Scientist: A lone tryptophan sits at one end of the site on our target, an XRE family DNA-binding transcriptional regulator from Gammaproteobacteria.

The target sequence is MKGSEFYKLMKDNGYNQTTLAVRWGVVRQTIASMCKAEKVDPLYTDAIKAIAFEKQATQLMSVVNLFNSNSEKS

The starting minibinder, 92 residues long, is MSLDDLFARLRARVARGDPGDADEIREIAEEIYAKMGPLFDEADRVLRRIRRAPRGERRPLRRQHRRLIRALERYARKAPEARALIEELARR

A model of the two together, with the target as the first chain:
Amino acid sequence: MKGSEFYKLMKDNGYNQTTLAVRWGVVRQTIASMCKAEKVDPLYTDAIKAIAFEKQATQLMSVVNLFNSNSEKS
Amino acid sequence: MSLDDLFARLRARVARGDPGDADEIREIAEEIYAKMGPLFDEADRVLRRIRRAPRGERRPLRRQHRRLIRALERYARKAPEARALIEELARR
């Protein structure tokens, strides 16, 4: 994964360099270096994919909750 | 009940198209989320542990992390399909 692709996934999932660094327990500069890299370490490629998968699960719950709200009308 | 079974049950109930199944659909989806949450938390913990691990321990931890990510990917691919079916049902 190129650093530019990593950066796009990070932003698309609602993170910036500061908030992602907090989540992963690294300094912001470590994330900034990944965003500029020619190739991101596969470990962090997998880690950003896990964040995307988490968003998919959250989105499923949001739709289920909305569906249940509409069904409460008798 | 496994995540595979839960997703299969969710799809089956949504495919019936009965608005009266709304509580059951919510209960299944909540159980899916409850089982996936610890996997996301474990992936974060393993990632942090790799950073601090001695070199001899990093390869097993990287394999563990990869297994967690592959499991999450398998289940996350099912979520958009289920979401689309629920959205269609809600429009009726």

How do they meet?

Colleague: No binder here has been made or assayed, so structures and outcomes alike are predictions. The binder's second and third helices run from that tryptophan, W24, along the target's helical surface, past F53 to F67.

Scientist: The first trial mutates the binder with R26A+E73K. In helix 2, R26 rests against the target's V64 and N68; in helix 3, E73 lies on its F53. Is affinity gained or lost?

Colleague: Neither; predicted affinity is conserved. A26 keeps only N68, while K73 still meets F53, joined by the binder's L72. Either charge may serve because both side chains offer the ring a hydrocarbon stem. The starting design remains the parent sequence.

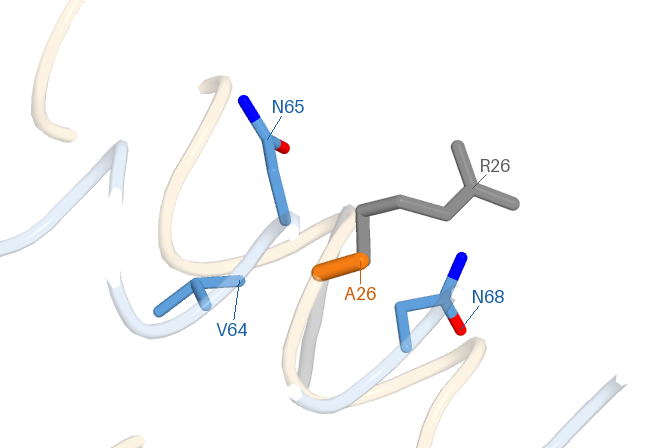
R26A beside the target's V64, N65 and N68, with the old side chain gray, the new one orange and target residues blue. In every panel, a dashed line is a polar contact in that particular model; the text follows the consensus of the predictions, so the two can differ.

Scientist: A84, in helix 3, has no stable contact with the target. Does A84L reduce binding?

Colleague: No, modelled binding holds. Leucine finds no partner either, so its extra bulk probably goes unused. We keep alanine.

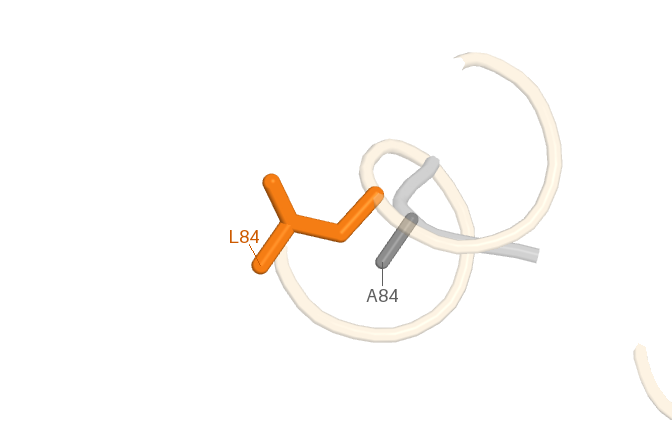
A84L, with no target residue near enough to show.

Scientist: In helix 2, R48 leans on the target's W24 and hydrogen-bonds to the backbone of V22 and R23. In helix 3, E87 touches the target's V63. How does R48E+E87K fare?

Colleague: About equally, by prediction. E48 gives up all those contacts, while K87 stays on V63. The arginine looks dispensable, though small gains elsewhere could mask a cost. Neither mutation is retained.

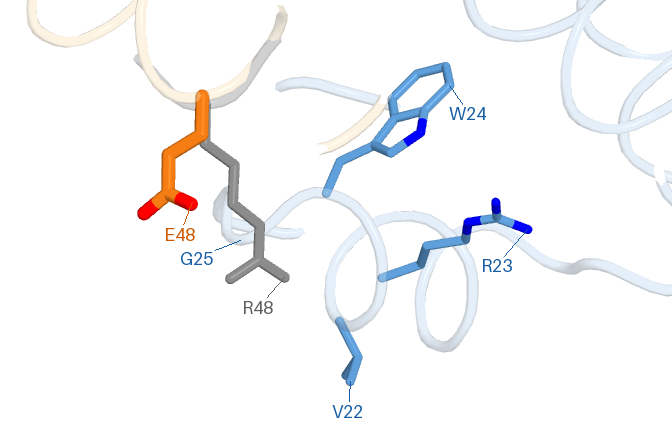
R48E near the target's V22, R23, W24 and G25.

Scientist: I86, in helix 3, nestles against the target's V63 and F67. Is I86V neutral?

Colleague: Yes, it is computed to be neutral. Valine keeps both partners and adds V64, so a smaller side chain with the same branching seems sufficient. The parent sequence stands.

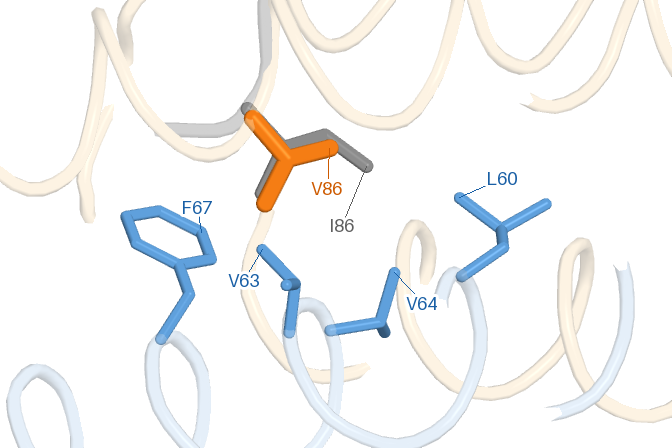
I86V among the target's L60, V63, V64 and F67.

Scientist: L10, in helix 1, grazes the target's L60, and D23, in helix 2, grazes its N68. Does L10F+D23G gain or lose affinity?

Colleague: Affinity is expected to stay level. F10 reaches V64, and the G23 backbone hydrogen-bonds to N68. Glycine's cost to a helix might offset those contacts, but the effects can't be separated. Both are left behind.

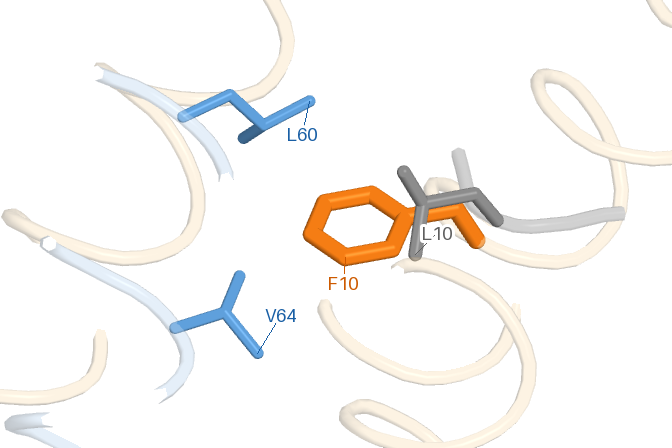
L10F with the target's L60 and V64.

Scientist: L89, late in helix 3, sits against the target's F67. Does L89M weaken binding?

Colleague: No, binding holds in the prediction. Methionine meets the same ring, and one flexible nonpolar side chain plausibly replaces another. Leucine stays.

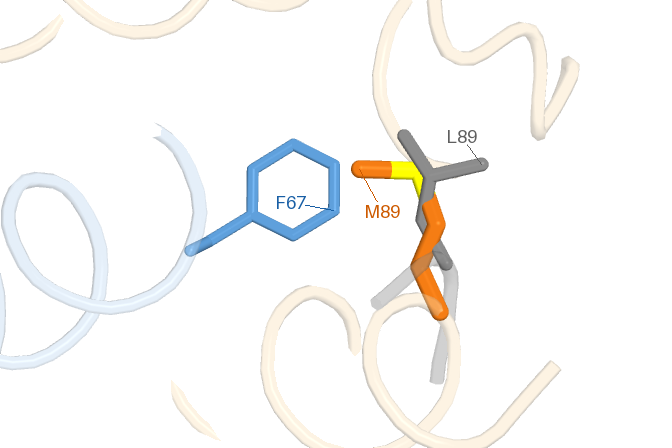
L89M beside the target's F67.

Scientist: A22, in helix 2, touches the target's F67 and makes a backbone hydrogen bond to N68. H65, in helix 3, covers the target's L43, D46 and A47. How does A22W+H65S compare?

Colleague: It is predicted to fare worse and is dropped. W22 contacts F67 and S71 but loses the hydrogen bond, and S65 merely brushes L43. Tryptophan may be too bulky, or serine may leave a gap; either could be responsible.

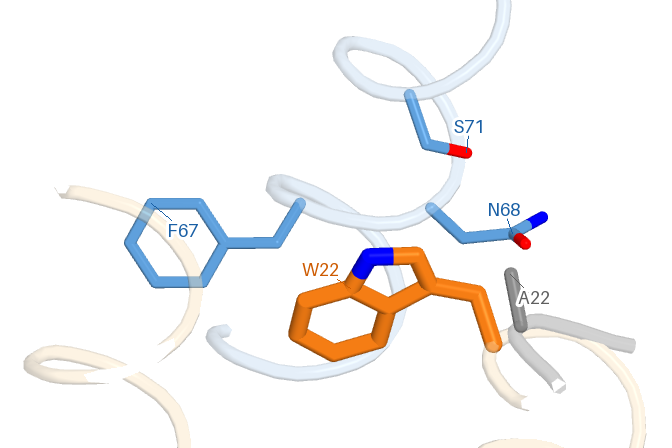
A22W near the target's F67, N68 and S71.

Scientist: Y33, in helix 2, spans the target's A57 and M61. Is Y33Q a neutral change?

Colleague: Yes, as modelled. Glutamine keeps M61 and releases A57, suggesting the aromatic ring is not essential. We stay with the parent sequence.

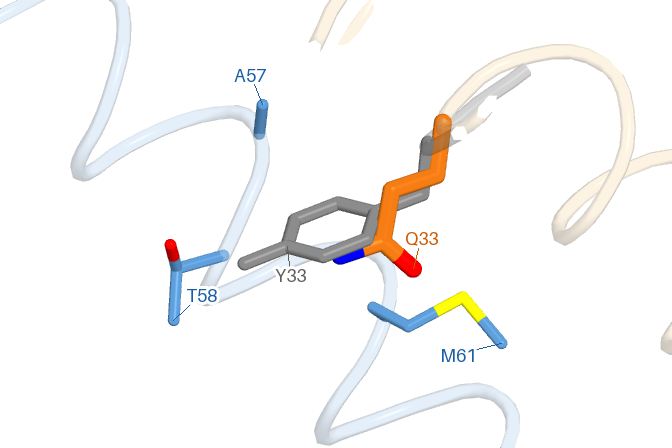
Y33Q with the target's A57, T58 and M61.

Scientist: E30, in helix 2, skims the target's M61, and E73 lies on its F53. Which way does E30D+E73D move affinity?

Colleague: Neither way, in the prediction. Both shorter acids keep their partners, while the binder's R26 trades V64 and N68 for a hydrogen bond to N65. Position 73 seems tolerant of length as well as charge. Neither is adopted.

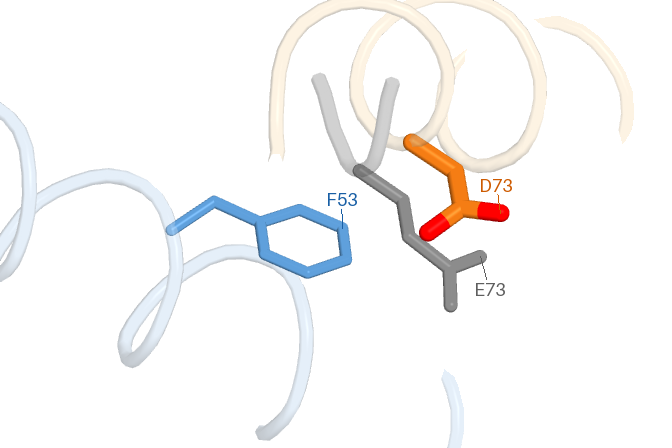
E73D against the target's F53.

Scientist: A76, in helix 3, also touches the target's F53. Does A76L reduce binding?

Colleague: No, computed binding holds. Leucine additionally reaches A57, but the binder's M36 loses that same residue, so contact may simply be redistributed. Alanine remains.

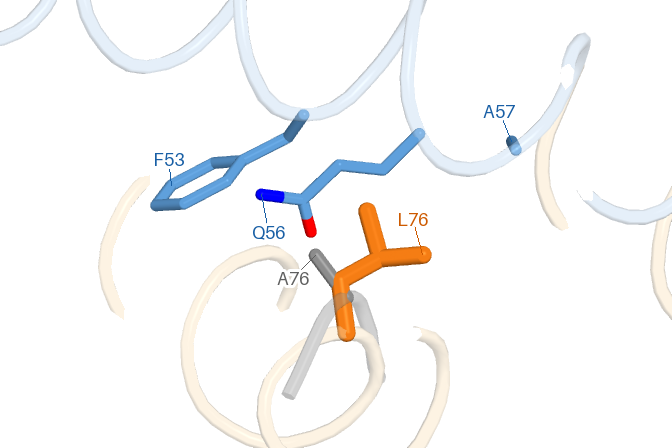
A76L beside the target's F53, Q56 and A57.

Scientist: P19, in a binder loop, has no lasting target contact, and P80, in helix 3, just grazes the target's Q56. How does P19R+P80R fare?

Colleague: Better, by prediction, and it becomes the parent sequence. R80 lies along Q56 and hydrogen-bonds to it, while R19 brushes S71. Arginine offers reach and hydrogen-bond donors that proline lacks, and removing prolines may relax the backbone. Neither mutation can be credited alone.

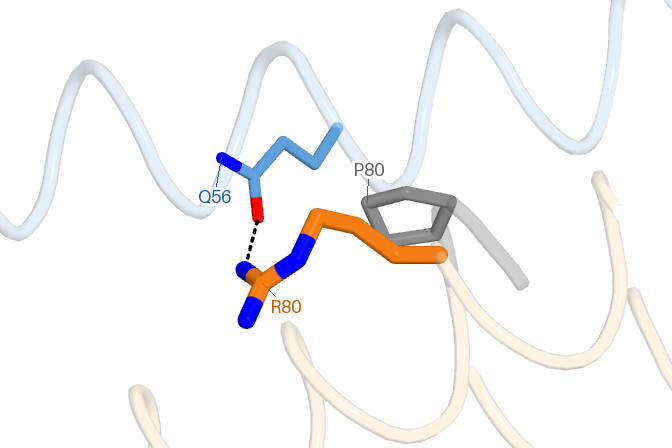
P80R with the target's Q56.

Scientist: In this parent sequence, helix 2's I25 contacts the target's V64 and F67. Is I25L neutral?

Colleague: Yes, it is expected to be. Leucine keeps both partners, so greasy bulk seems to matter more here than exact shape. Isoleucine stays.

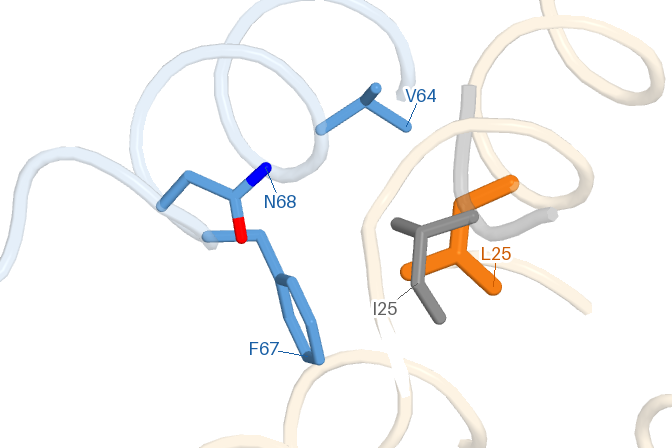
I25L near the target's V64, F67 and N68.

Scientist: A90, near the end of helix 3, touches the target's F67. Does A90M gain or lose affinity?

Colleague: It gains predicted affinity and is carried forward. Methionine reaches L66 as well as F67, likely covering nonpolar surface that alanine leaves open. The binder's R19 and A22 also settle against F67. R80 loses its hydrogen bond to Q56, so the gain apparently doesn't need that bond.

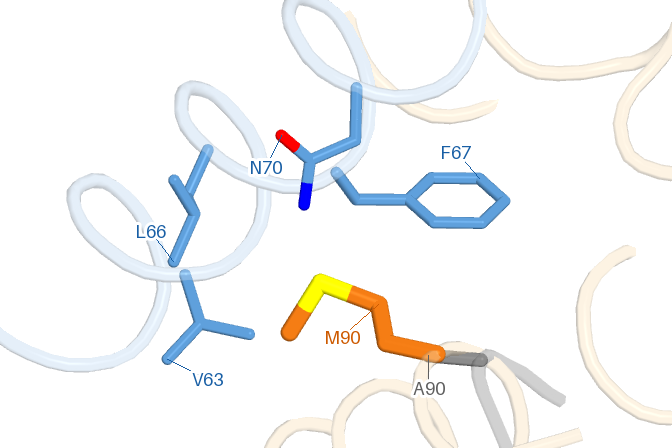
A90M among the target's V63, L66, F67 and N70.

Scientist: I69, in helix 3, rests on the target's D46. Does I69V reduce binding?

Colleague: No, it holds in the model. Valine still meets D46, so isoleucine's extra carbon probably adds little. The parent sequence is unchanged.

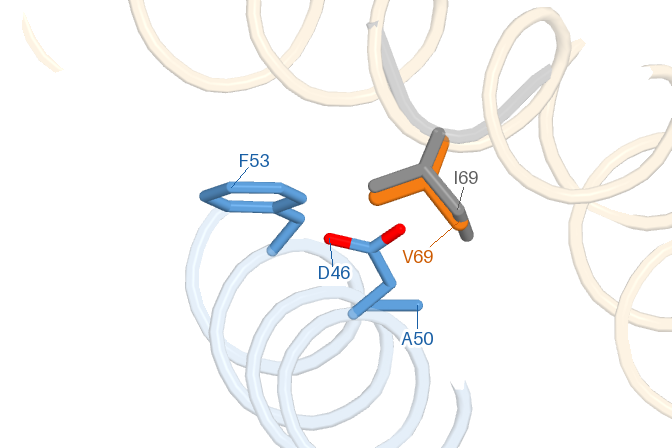
I69V with the target's D46, A50 and F53.

Scientist: Back to I86, against the target's V63 and F67. How does I86L do?

Colleague: It is computed to do worse, so isoleucine stays. Leucine keeps both partners and adds V64, but the binder's A22 and D23 lose their hydrogen bonds to N68, and its L10 leaves L60. Since valine is tolerated in the starting design, this position may prefer branching close to the backbone.

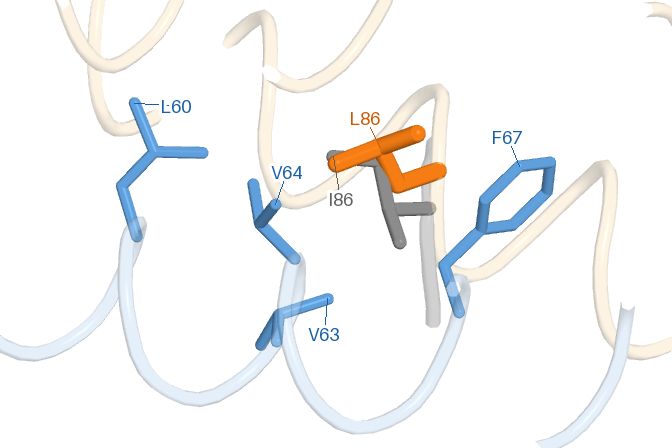
I86L among the target's L60, V63, V64 and F67.

Scientist: R58, in helix 3, makes no persistent target contact. Is R58E neutral?

Colleague: No, it's predicted to be detrimental and is discarded. E58 has no target partner either, yet the same distant N68 bonds and L60 contact disappear. Local contacts don't explain this. Reversing the charge might disturb the binder's fold or its attraction to the target's acidic D41 and D46.

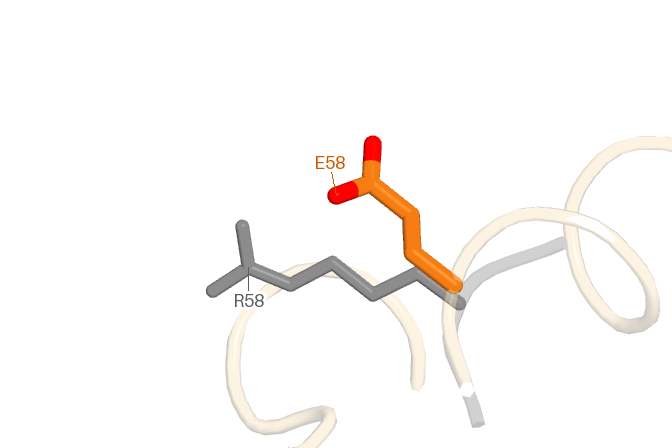
R58E, with no target residue in drawing range.

Scientist: G37, in helix 2, also lacks a stable target contact. Does G37D raise or lower affinity?

Colleague: Neither; modelled affinity is conserved. Aspartate lands near the target's E54, a like charge, and the binder's R51 loses its bond to the G25 backbone. Any repulsion is apparently mild. Glycine stays.

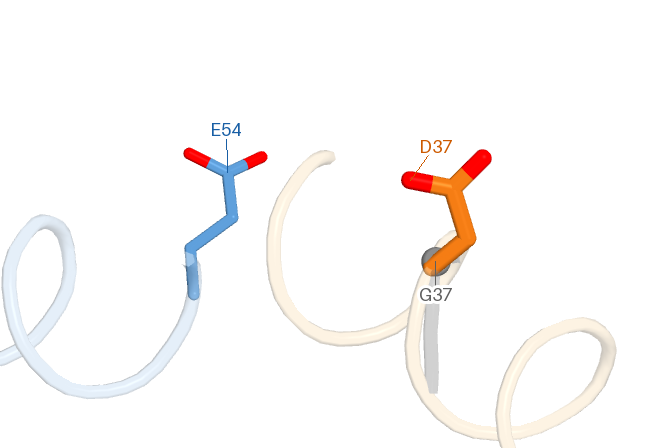
G37D near the target's E54.

Scientist: Which design is best overall, and what does this target want?

Colleague: The best carries P19R+P80R+A90M. Its predicted binding is far better than the starting design's, with a confidently modelled interface.

Its sequence is MSLDDLFARLRARVARGDRGDADEIREIAEEIYAKMGPLFDEADRVLRRIRRAPRGERRPLRRQHRRLIRALERYARKAREARALIEELMRR

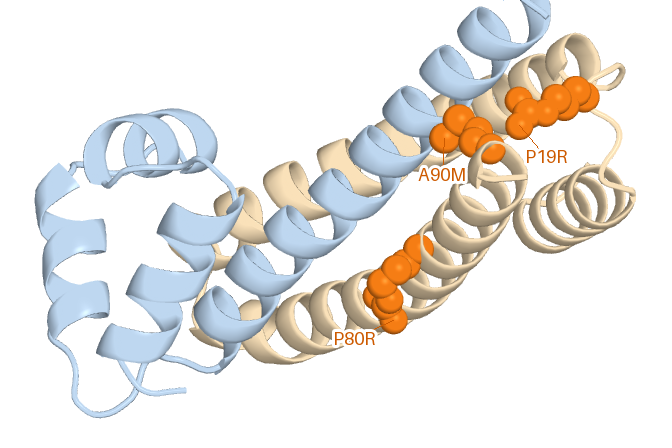
The final complex, with the target pale blue, the binder pale orange and side chains that differ from the start as orange spheres.

Colleague: The predictions favor nonpolar coverage of the target's L60, V63, V64, L66 and F67. On the binder, that means a long side chain like methionine at 90, isoleucine or valine at 86, and nonpolar residues at 25 and 89. They also favor arginine over proline at 19 and 80, taken as a pair.

Further along, binder F40 meets the target's F53, L47 meets W24 and L43, and H65 covers L43, D46 and A47. Binder D44, R62 and R66 form salt bridges with the target's R23, D41 and D46 respectively, and binder R83 hydrogen-bonds to Q59. These contacts persist, though none is probed alone.

The predictions argue against leucine at 86, glutamate at 58, and tryptophan at 22 combined with serine at 65. All three variants lose hydrogen bonding to the target's N68, which makes it look worth preserving, though that link is only an inference.